Nanobody mutations against a cupin type-2 domain-containing protein

The target is a cupin type-2 domain-containing protein.

Target sequence: MKEFPKFMRSERNHINASQQNTKDIDGYYFEGNDGSQMAFWTSYADRDSKEQIHEFDEYTVCVEGEYVEIFNGVEHVLKPGEEVFVPKGTPHHGRVKAGTRTIHCFGGKRIDQ

Starting nanobody, numbered sequentially along the chain: QLQLVESGGGLVQPGGSLRLSCEASGFTVSSNIMGWYRQAPGKQRELVAFILSDDSTYYADSVKGRFTISRDNAKNTVYLQMNSLRPEDTAIYYCAKISYYRGSPFGNYDPYWGKGTPVTVSS

Modelled complex:
């Protein structure tokens, strides 16, 4: 499929555009009762990220396209169905190809709106 | 207004020790990721160590076992204890408040930097 299903793209769960640093990304999120979060991002352009550090663990799965997570000196290239785990406090950065869809799960509050 | 003031740098012989201090104002060090970076002449600024809000710590491989980051929340101050110093540790050391964009997987906001404190390790 080329996009996330409609129920995952509820406007109530839309990540505020002012919290996204580019118009080339669209995202929605769910929040668990324990404060963990799940984000569904669609990338419309090739992008590189700057280095990030999170105070929570992160799990990422690629569902379409290609997503690369870089940490501890290693490139973790994710094709559809592949996954990566980044422990809290691990400096990491990434890149993504246009048309990529990913699901990111956070052991804490990543999106604050 | 945010401010970070580093102190404790100086000249030290190889094998010696220094303790750097970073006093913060305008925000609470206990609620933020705080770190130390360094920049040697002609080199890129590099991450040395950082401490999370829960006191978990991270160190660059080049300093593991020799440097210790800590903080005193009552004094709103972050420390870097540097032991077994080597000439390659010579740099300007910068305290930093680390932040990032929350709504995107692609961007960090640049750290807020102090003015730096010079450290020279030389005979």
């Amino acid at each position: 499929m080329k996009e996330f299903p409609k129920f995952m793209r509820s406007e109530r769960n839309h990540i505020n555009a002012s919290q996204q640093n580019t118009k080339d990304i669209d995202g929605y999120y769910f929040e668990g009762n324990d404060g963990s979060q799940m984000a569904f991002w669609t990338s419309y352009a090739d992008r590189d990220s700057k280095e990030q550090i999170h105070e929570f663990d992160e799990y990422t799965v690629c569902v379409e396209g290609e997503y690369v997570e870089i940490f501890n000196g290693v490139e973790h290239v994710l094709k559809p169905g592949e996954e990566v785990f980044v422990p809290k406090g691990t400096p990491h950065h990434g890149r993504v190809k246009a048309g990529t869809r990913t699901i990111h799960c956070f052991g804490g509050k990543r999106i604050d709106q | 207004q945010l401010q970070l003031v580093e102190s404790g740098g100086g000249l030290v012989q190889p094998g010696g020790s220094l303790r750097l201090s970073c006093e913060a104002s305008g925000f609470t060090v206990s609620s933020n990721i705080m770190g130390w970076y360094r920049q040697a002449p002609g080199k890129q600024r590099e991450l040395v160590a950082f401490i999370l809000s829960d006191d978990s710590t991270y160190y660059a491989d080049s300093v593991k076992g020799r440097f210790t980051i800590s903080r005193d929340n009552a004094k709103n101050t972050v420390y870097l204890q540097m032991n077994s110093l080597r000439p390659e540790d010579t740099a300007i050391y910068y305290c930093a408040k680390i932040s990032y964009y929350r709504g995107s997987p692609f961007g960090n906001y640049d750290p807020y930097w102090g003015k730096g404190t010079p450290v020279t390790v030389s005979s």

All structures and binding effects here are computed predictions, not measurements.

Round 1. Should D54R/G103Y be carried forward?

Result: No; predicted binding is far weaker. In the parent, the best design so far, CDR2 Asp54 forms a salt bridge with target Lys88, and CDR3 Gly103 lies near target Gln19 and Arg110. Arginine could repel the lysine and tyrosine could crowd the loop, but the variant has no reliable pose to check.

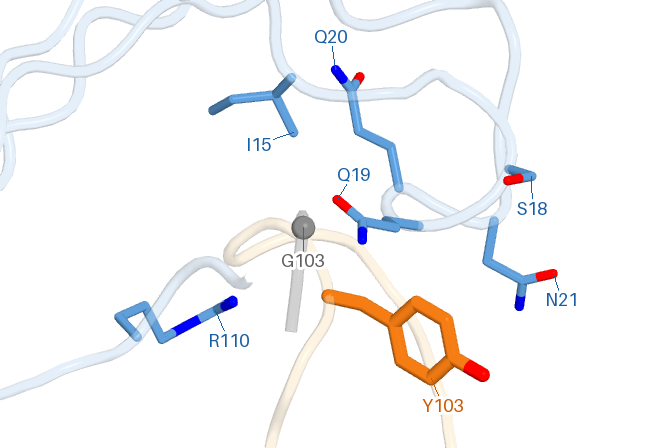
G103Y near target Gln19, Gln20 and Arg110, with the old side chain gray, the new one orange and target residues blue. These views use one predicted model apiece and draw its polar contacts as dashes; some don't hold up in repeat predictions, and the text doesn't count them.

Round 2. Would I33G/L52N/P105S bind better or worse than the parent?

Result: Far worse, by prediction. The parent's Ile33 rests against target Ile53 and Glu55, its Leu52 against target Glu55 and Lys88, and its Pro105 against target Ile25 and Trp41. The variant's placement is uncertain, but replacing three nonpolar side chains probably sacrifices packing.

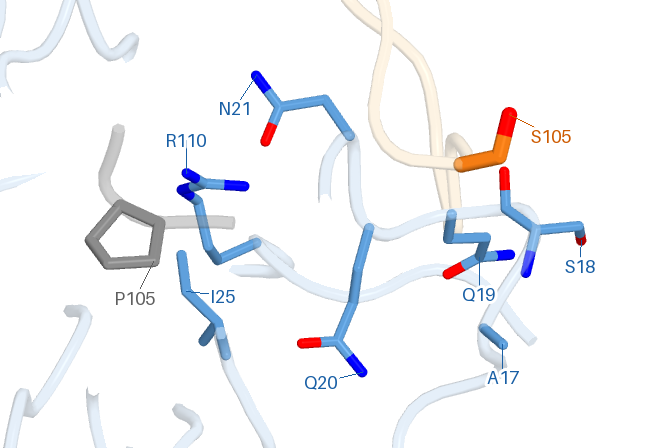
P105S overlaid on the parent's pose, near target Gln20, Ile25 and Arg110.

Round 3. Is I33V/S104D/P105A a better, worse or equivalent binder?

Result: A worse predicted binder. Binder positions 33 and 105 both lose packing surface, while aspartate adds charge where Ser104 makes a backbone hydrogen bond to target Arg110. Without a dependable pose, the cause remains open.

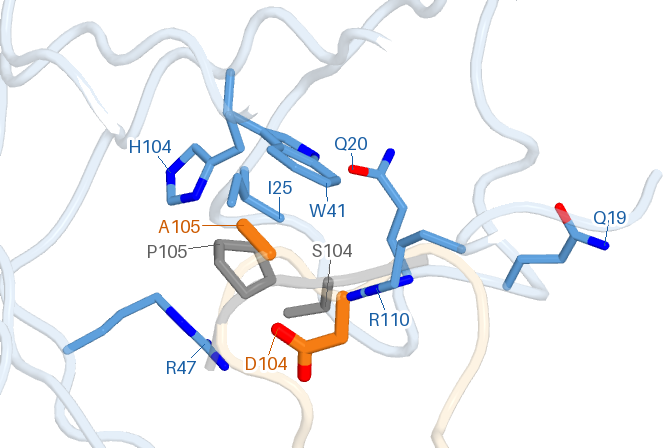
S104D/P105A near target Ile25, Trp41 and Arg110.

Round 4. Which tag fits R102P/S104G/N108D: better, worse or tie?

Result: Worse, as modelled. Proline cannot keep binder Arg102's salt bridge to target Asp112. The other mutations alter CDR3 where Ser104 meets target Arg110 and Asn108 meets target Lys50 and Gln52. The variant cannot be placed reliably, and no single mutation can be blamed.

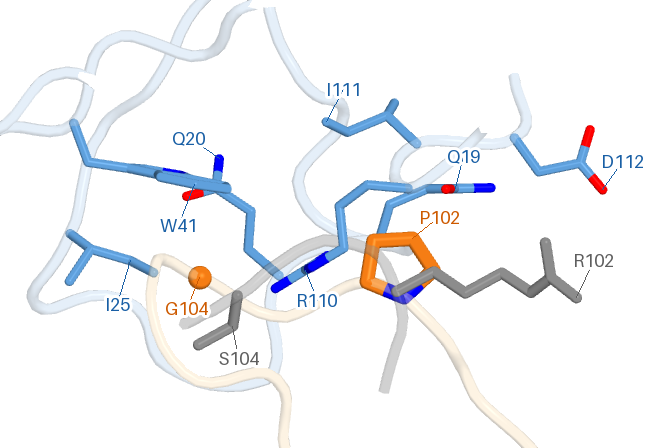
R102P/S104G near target Arg110, Ile111 and Asp112.

Round 5. Should S56D/Y101D/N108D be carried forward?

Result: Yes; predicted binding improves, making this the parent. Binder Ser56 only grazes target Lys88, whereas Asp56 forms a salt bridge with it. Binder Asp108 trades packing against target Lys50 and Gln52 for a salt bridge to Arg47. Binder Asp101 loses tyrosine's contact with target Asn21 but keeps the backbone bond to Arg110. The new charge pairs plausibly explain the gain.

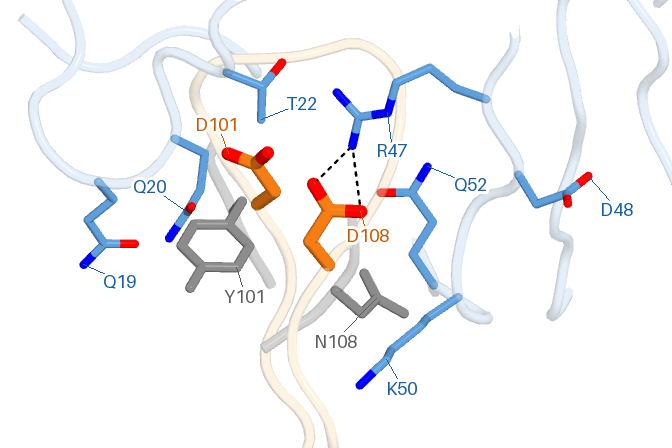
Y101D/N108D near target Arg47, Lys50 and Gln52.

Round 6. Would Y100R/D101N bind better or worse than the parent?

Result: Better, by prediction, and both mutations stay. Binder Tyr100 leans on target Gln52, while Arg100 instead pairs with the target's acidic Glu55. Binder Asn101 adds a hydrogen bond to target Gln52 and retains the backbone bond to Arg110. Either polar addition could help.

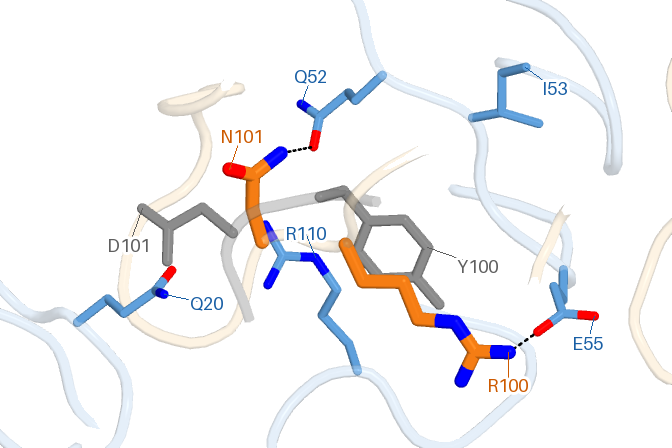
Y100R/D101N near target Gln52, Glu55 and Arg110.

Round 7. Is P105S/G107Y/D108Q a better, worse or equivalent binder?

Result: A far worse predicted binder. Serine replaces the proline lying against target Ile25 and Trp41, and glutamine removes the charge facing target Arg47. Tyrosine adds bulk where binder Gly107's backbone bonds to target Ser49 and Lys50. Each could hurt, though the variant's pose is unresolved.

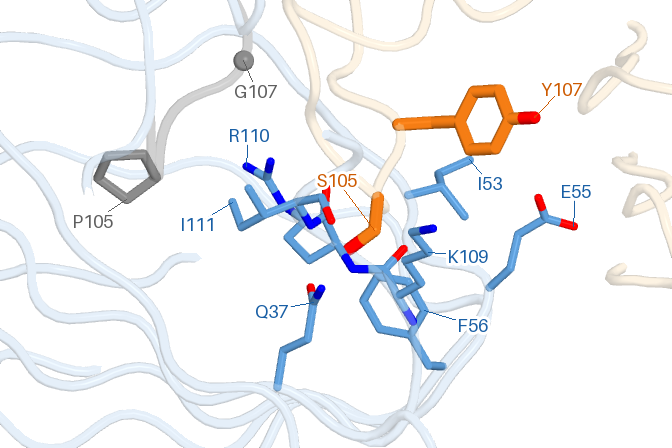
P105S/G107Y overlaid on the parent's pose, with target Ile53, Glu55 and Arg110.

Round 8. Which tag fits G103N/S104G: better, worse or tie?

Result: Worse, as modelled. Binder position 103 exchanges a backbone hydrogen bond with target Gln19 for packing against Ile15 and Gln19. Binder Gly104 preserves the bond to target Arg110. These modest changes do not clearly explain the decline.

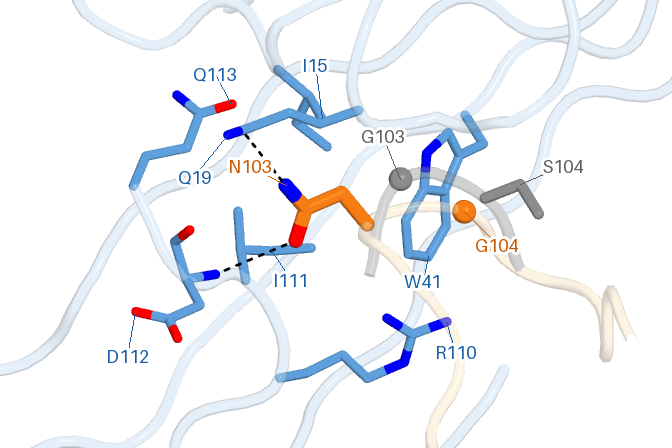
G103N/S104G near target Ile15, Gln19 and Arg110.

Round 9. Should S53I/F106Y be carried forward?

Result: No; predicted binding weakens. Binder Ser53 makes two hydrogen bonds to target Glu55, which isoleucine merely touches. Binder Tyr106 gains a hydrogen bond to target Ser43 but loses phenylalanine's contact with Tyr67, and binder Ile98 leaves target Ile53. The new bond apparently cannot offset these losses.

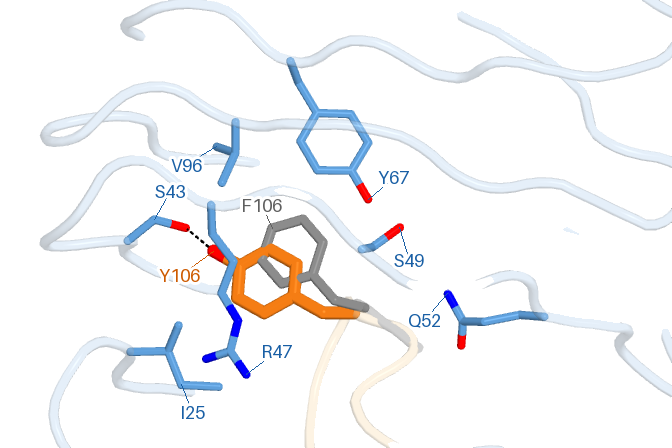
F106Y among target Ile25, Ser43, Tyr67 and Val96.

Round 10. Would S99P/G103N bind better or worse than the parent?

Result: Better, by prediction, so it becomes the parent. Binder Asn103 gives up glycine's bond to target Gln19, bonding instead to the backbones of target Arg110 and Asp112 and touching Ile111. Binder Arg102 swaps its salt bridge with target Asp112 for a bond to the Lys109 backbone. Neither residue at binder position 99 makes steady contact. Proline may shape the loop, which could explain why Asn103 sits differently than in round 8.

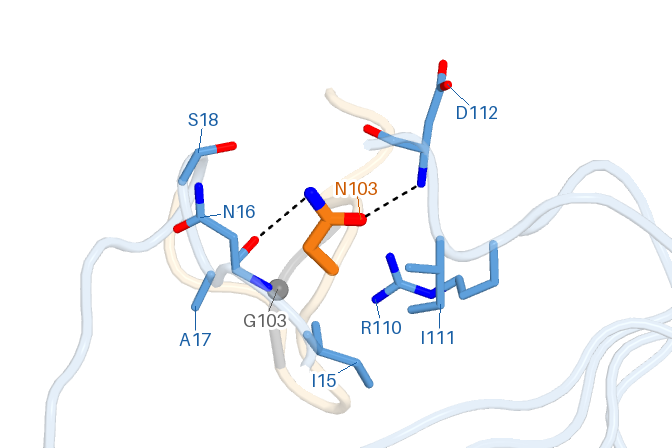
G103N near target Arg110, Ile111 and Asp112.

Round 11. Is P105D/G107Y/D110E a better, worse or equivalent binder?

Result: A far worse predicted binder. Binder Asp105 loses proline's contacts with target Ile25, Trp41 and Gln52, and binder Tyr107 loses the backbone bonds to target Ser49 and Lys50. Binder Glu110 still pairs with that lysine, so the damage probably comes from the other two positions. A carboxylate is a poor match for proline's nonpolar site.

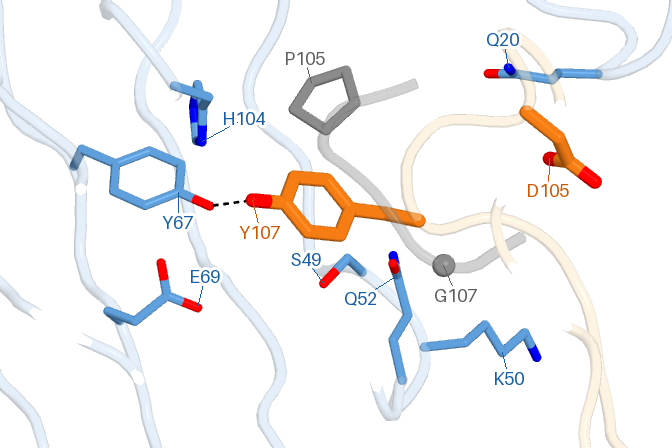
P105D/G107Y near target Ser49, Lys50 and Gln52, with the parent overlaid on the new pose.

Round 12. Which tag fits Y58H/Y109P: better, worse or tie?

Result: Worse, by a large computed margin. Binder His58 keeps tyrosine's contact with target Gly89, but binder Pro109 loses contact with target Gln20. The binder's Asp56, Arg102 and Asn103 also each lose a polar interaction, suggesting that the disturbance spreads through the loops.

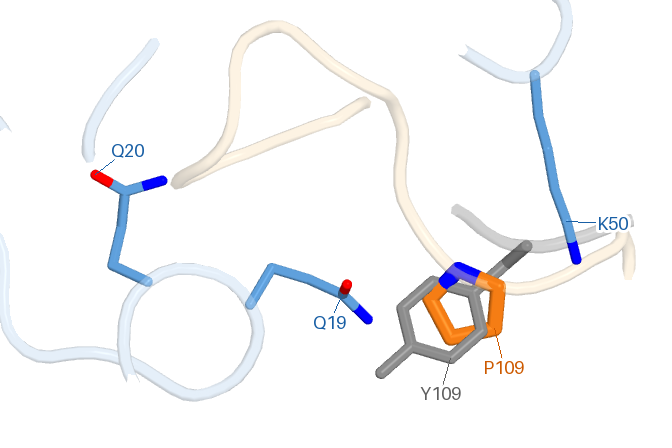
Y109P near target Gln19, Gln20 and Lys50.

Round 13. Should I33V/G107Y be carried forward?

Result: No; predicted binding falls sharply. The shorter Val33 in CDR1 no longer reaches target Ile53, and neither does binder Ile98. Binder Tyr107 keeps its backbone bonds and adds packing against target Lys50 and Gln52, yet binder Arg102 and Asn103 lose bonds to target Lys109 and Arg110. The extra local contact may come at the expense of overall fit.

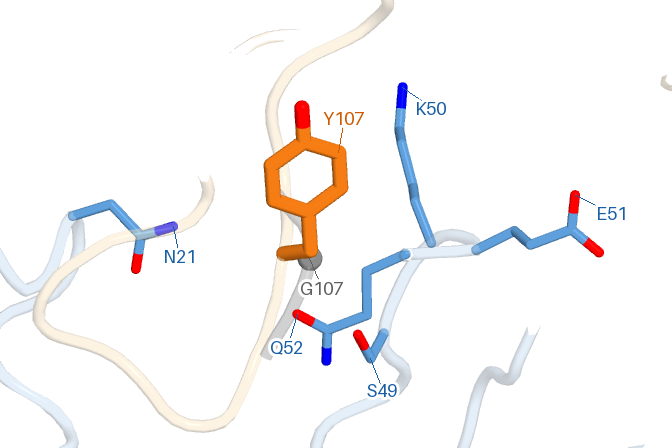
G107Y near target Ser49, Lys50 and Gln52.

Round 14. Would S104G/D108E bind better or worse than the parent?

Result: Better, by prediction, and it becomes the parent. Binder Gly104 keeps the backbone bond to target Arg110, which needs no side chain. Binder Glu108 retains the salt bridge to target Arg47 and also reaches Gln19, while binder Asn103 gains contact with target Ala17. Longer reach and added flexibility may both contribute.

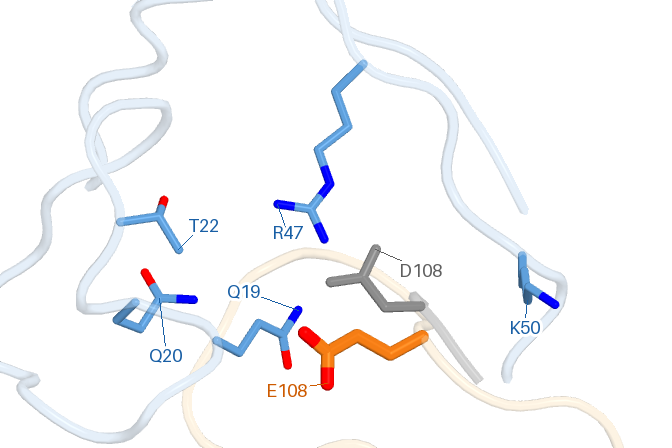
D108E near target Gln19 and Arg47.

Round 15. Is F50L/S53Y a better, worse or equivalent binder?

Result: A far worse predicted binder. The parent's Phe50 covers target Ile53, Gly89 and Pro91, and its Ser53 bonds to target Glu55. Leucine may cover less and tyrosine may be too large, although no trustworthy pose emerges.

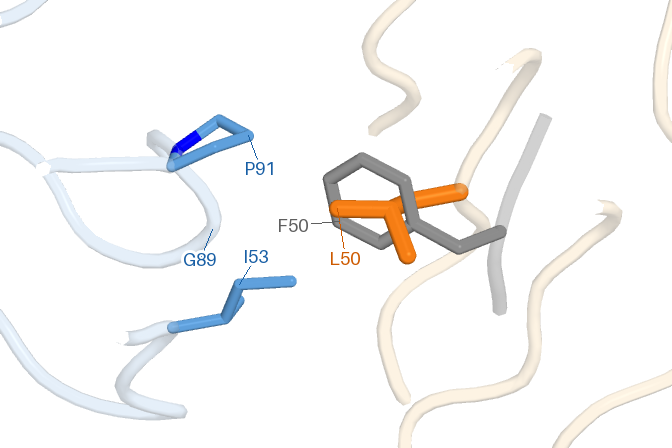
F50L near target Ile53, Gly89 and Pro91.

Round 16. Which tag fits N103L/Y109R: better, worse or tie?

Result: Worse, with a steep predicted drop. Binder Leu103 lies against target Ile15, Gln19 and Gln20, abandoning asparagine's bonds to target Arg110 and Asp112. Binder position 109 only brushes target Lys50 either way, while neighboring Glu108 loses contact with target Gln19. The missing hydrogen bonds are a plausible cause.

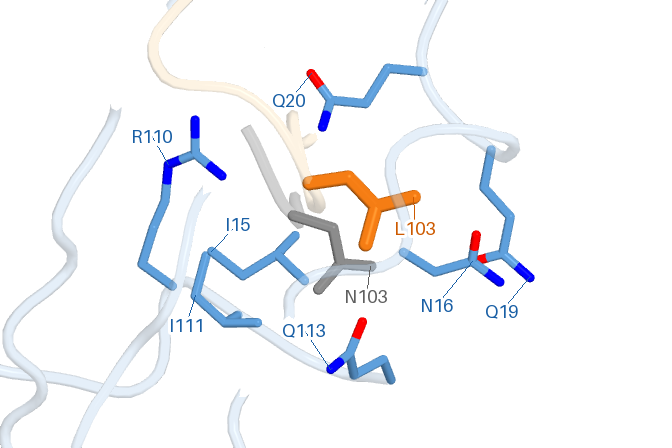
N103L near target Ile15, Gln19 and Gln20.

Round 17. Should N103Y/F106R be carried forward?

Result: No; predicted binding is far weaker. Binder Phe106 nestles among target Ile25, Arg47, Ser49, Tyr67 and Val96, whereas arginine finds no lasting contact. Binder Tyr103 still bonds to the backbones of target Arg110 and Asp112, but the pose shifts and binder Pro105 loses its packing. Positive charge probably suits neither the nonpolar pocket nor nearby target Arg47.

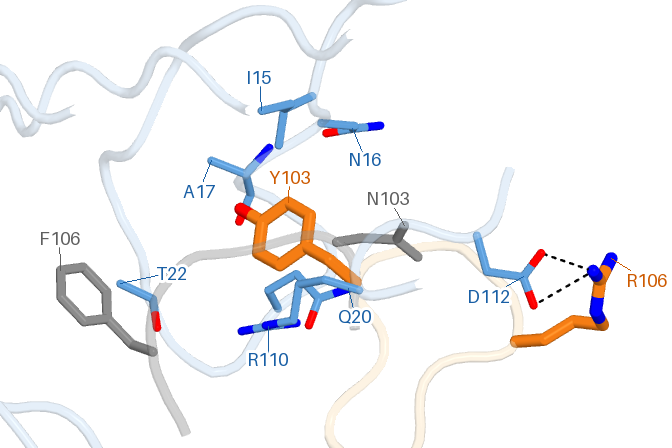
N103Y/F106R with target Ile15, Gln20, Arg110 and Asp112.

The best design is the round 14 variant, predicted to bind far better than the start. It carries S56D/S99P/Y100R/Y101N/G103N/S104G/N108E.

Its sequence: QLQLVESGGGLVQPGGSLRLSCEASGFTVSSNIMGWYRQAPGKQRELVAFILSDDDTYYADSVKGRFTISRDNAKNTVYLQMNSLRPEDTAIYYCAKIPRNRNGPFGEYDPYWGKGTPVTVSS

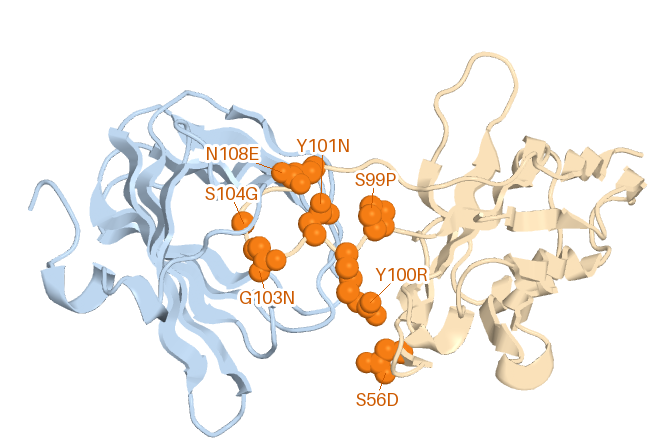
The final complex, with the target pale blue, the binder pale orange and side chains that differ from the start as orange spheres.

Against this target, the predictions favor a CDR3 built around Pro105, Phe106 and Gly107: proline against target Ile25 and Trp41, a nonpolar ring beside target Tyr67 and Val96, and glycine's backbone along target Ser49 and Lys50. A second packing patch uses binder Ile33, Phe50 and Ile98 around target Ile53.

Around these patches, they favor complementary charges: binder Asp54 and Asp56 for target Lys88, binder Glu108 for target Arg47, binder Asp110 for target Lys50, and binder Arg100, helped by the small polar Ser53, for target Glu55. Binder residues 101 to 104 hydrogen-bond along target Lys109 to Asp112, with Asn103 favored in the company of Pro99.

Variants that shrink the packing residues, put charge at binder 105 or 106, add bulk at 53 or 107, or place proline at 109 all have weaker predicted binding. Because these mutations come in combinations, each individual preference remains an inference.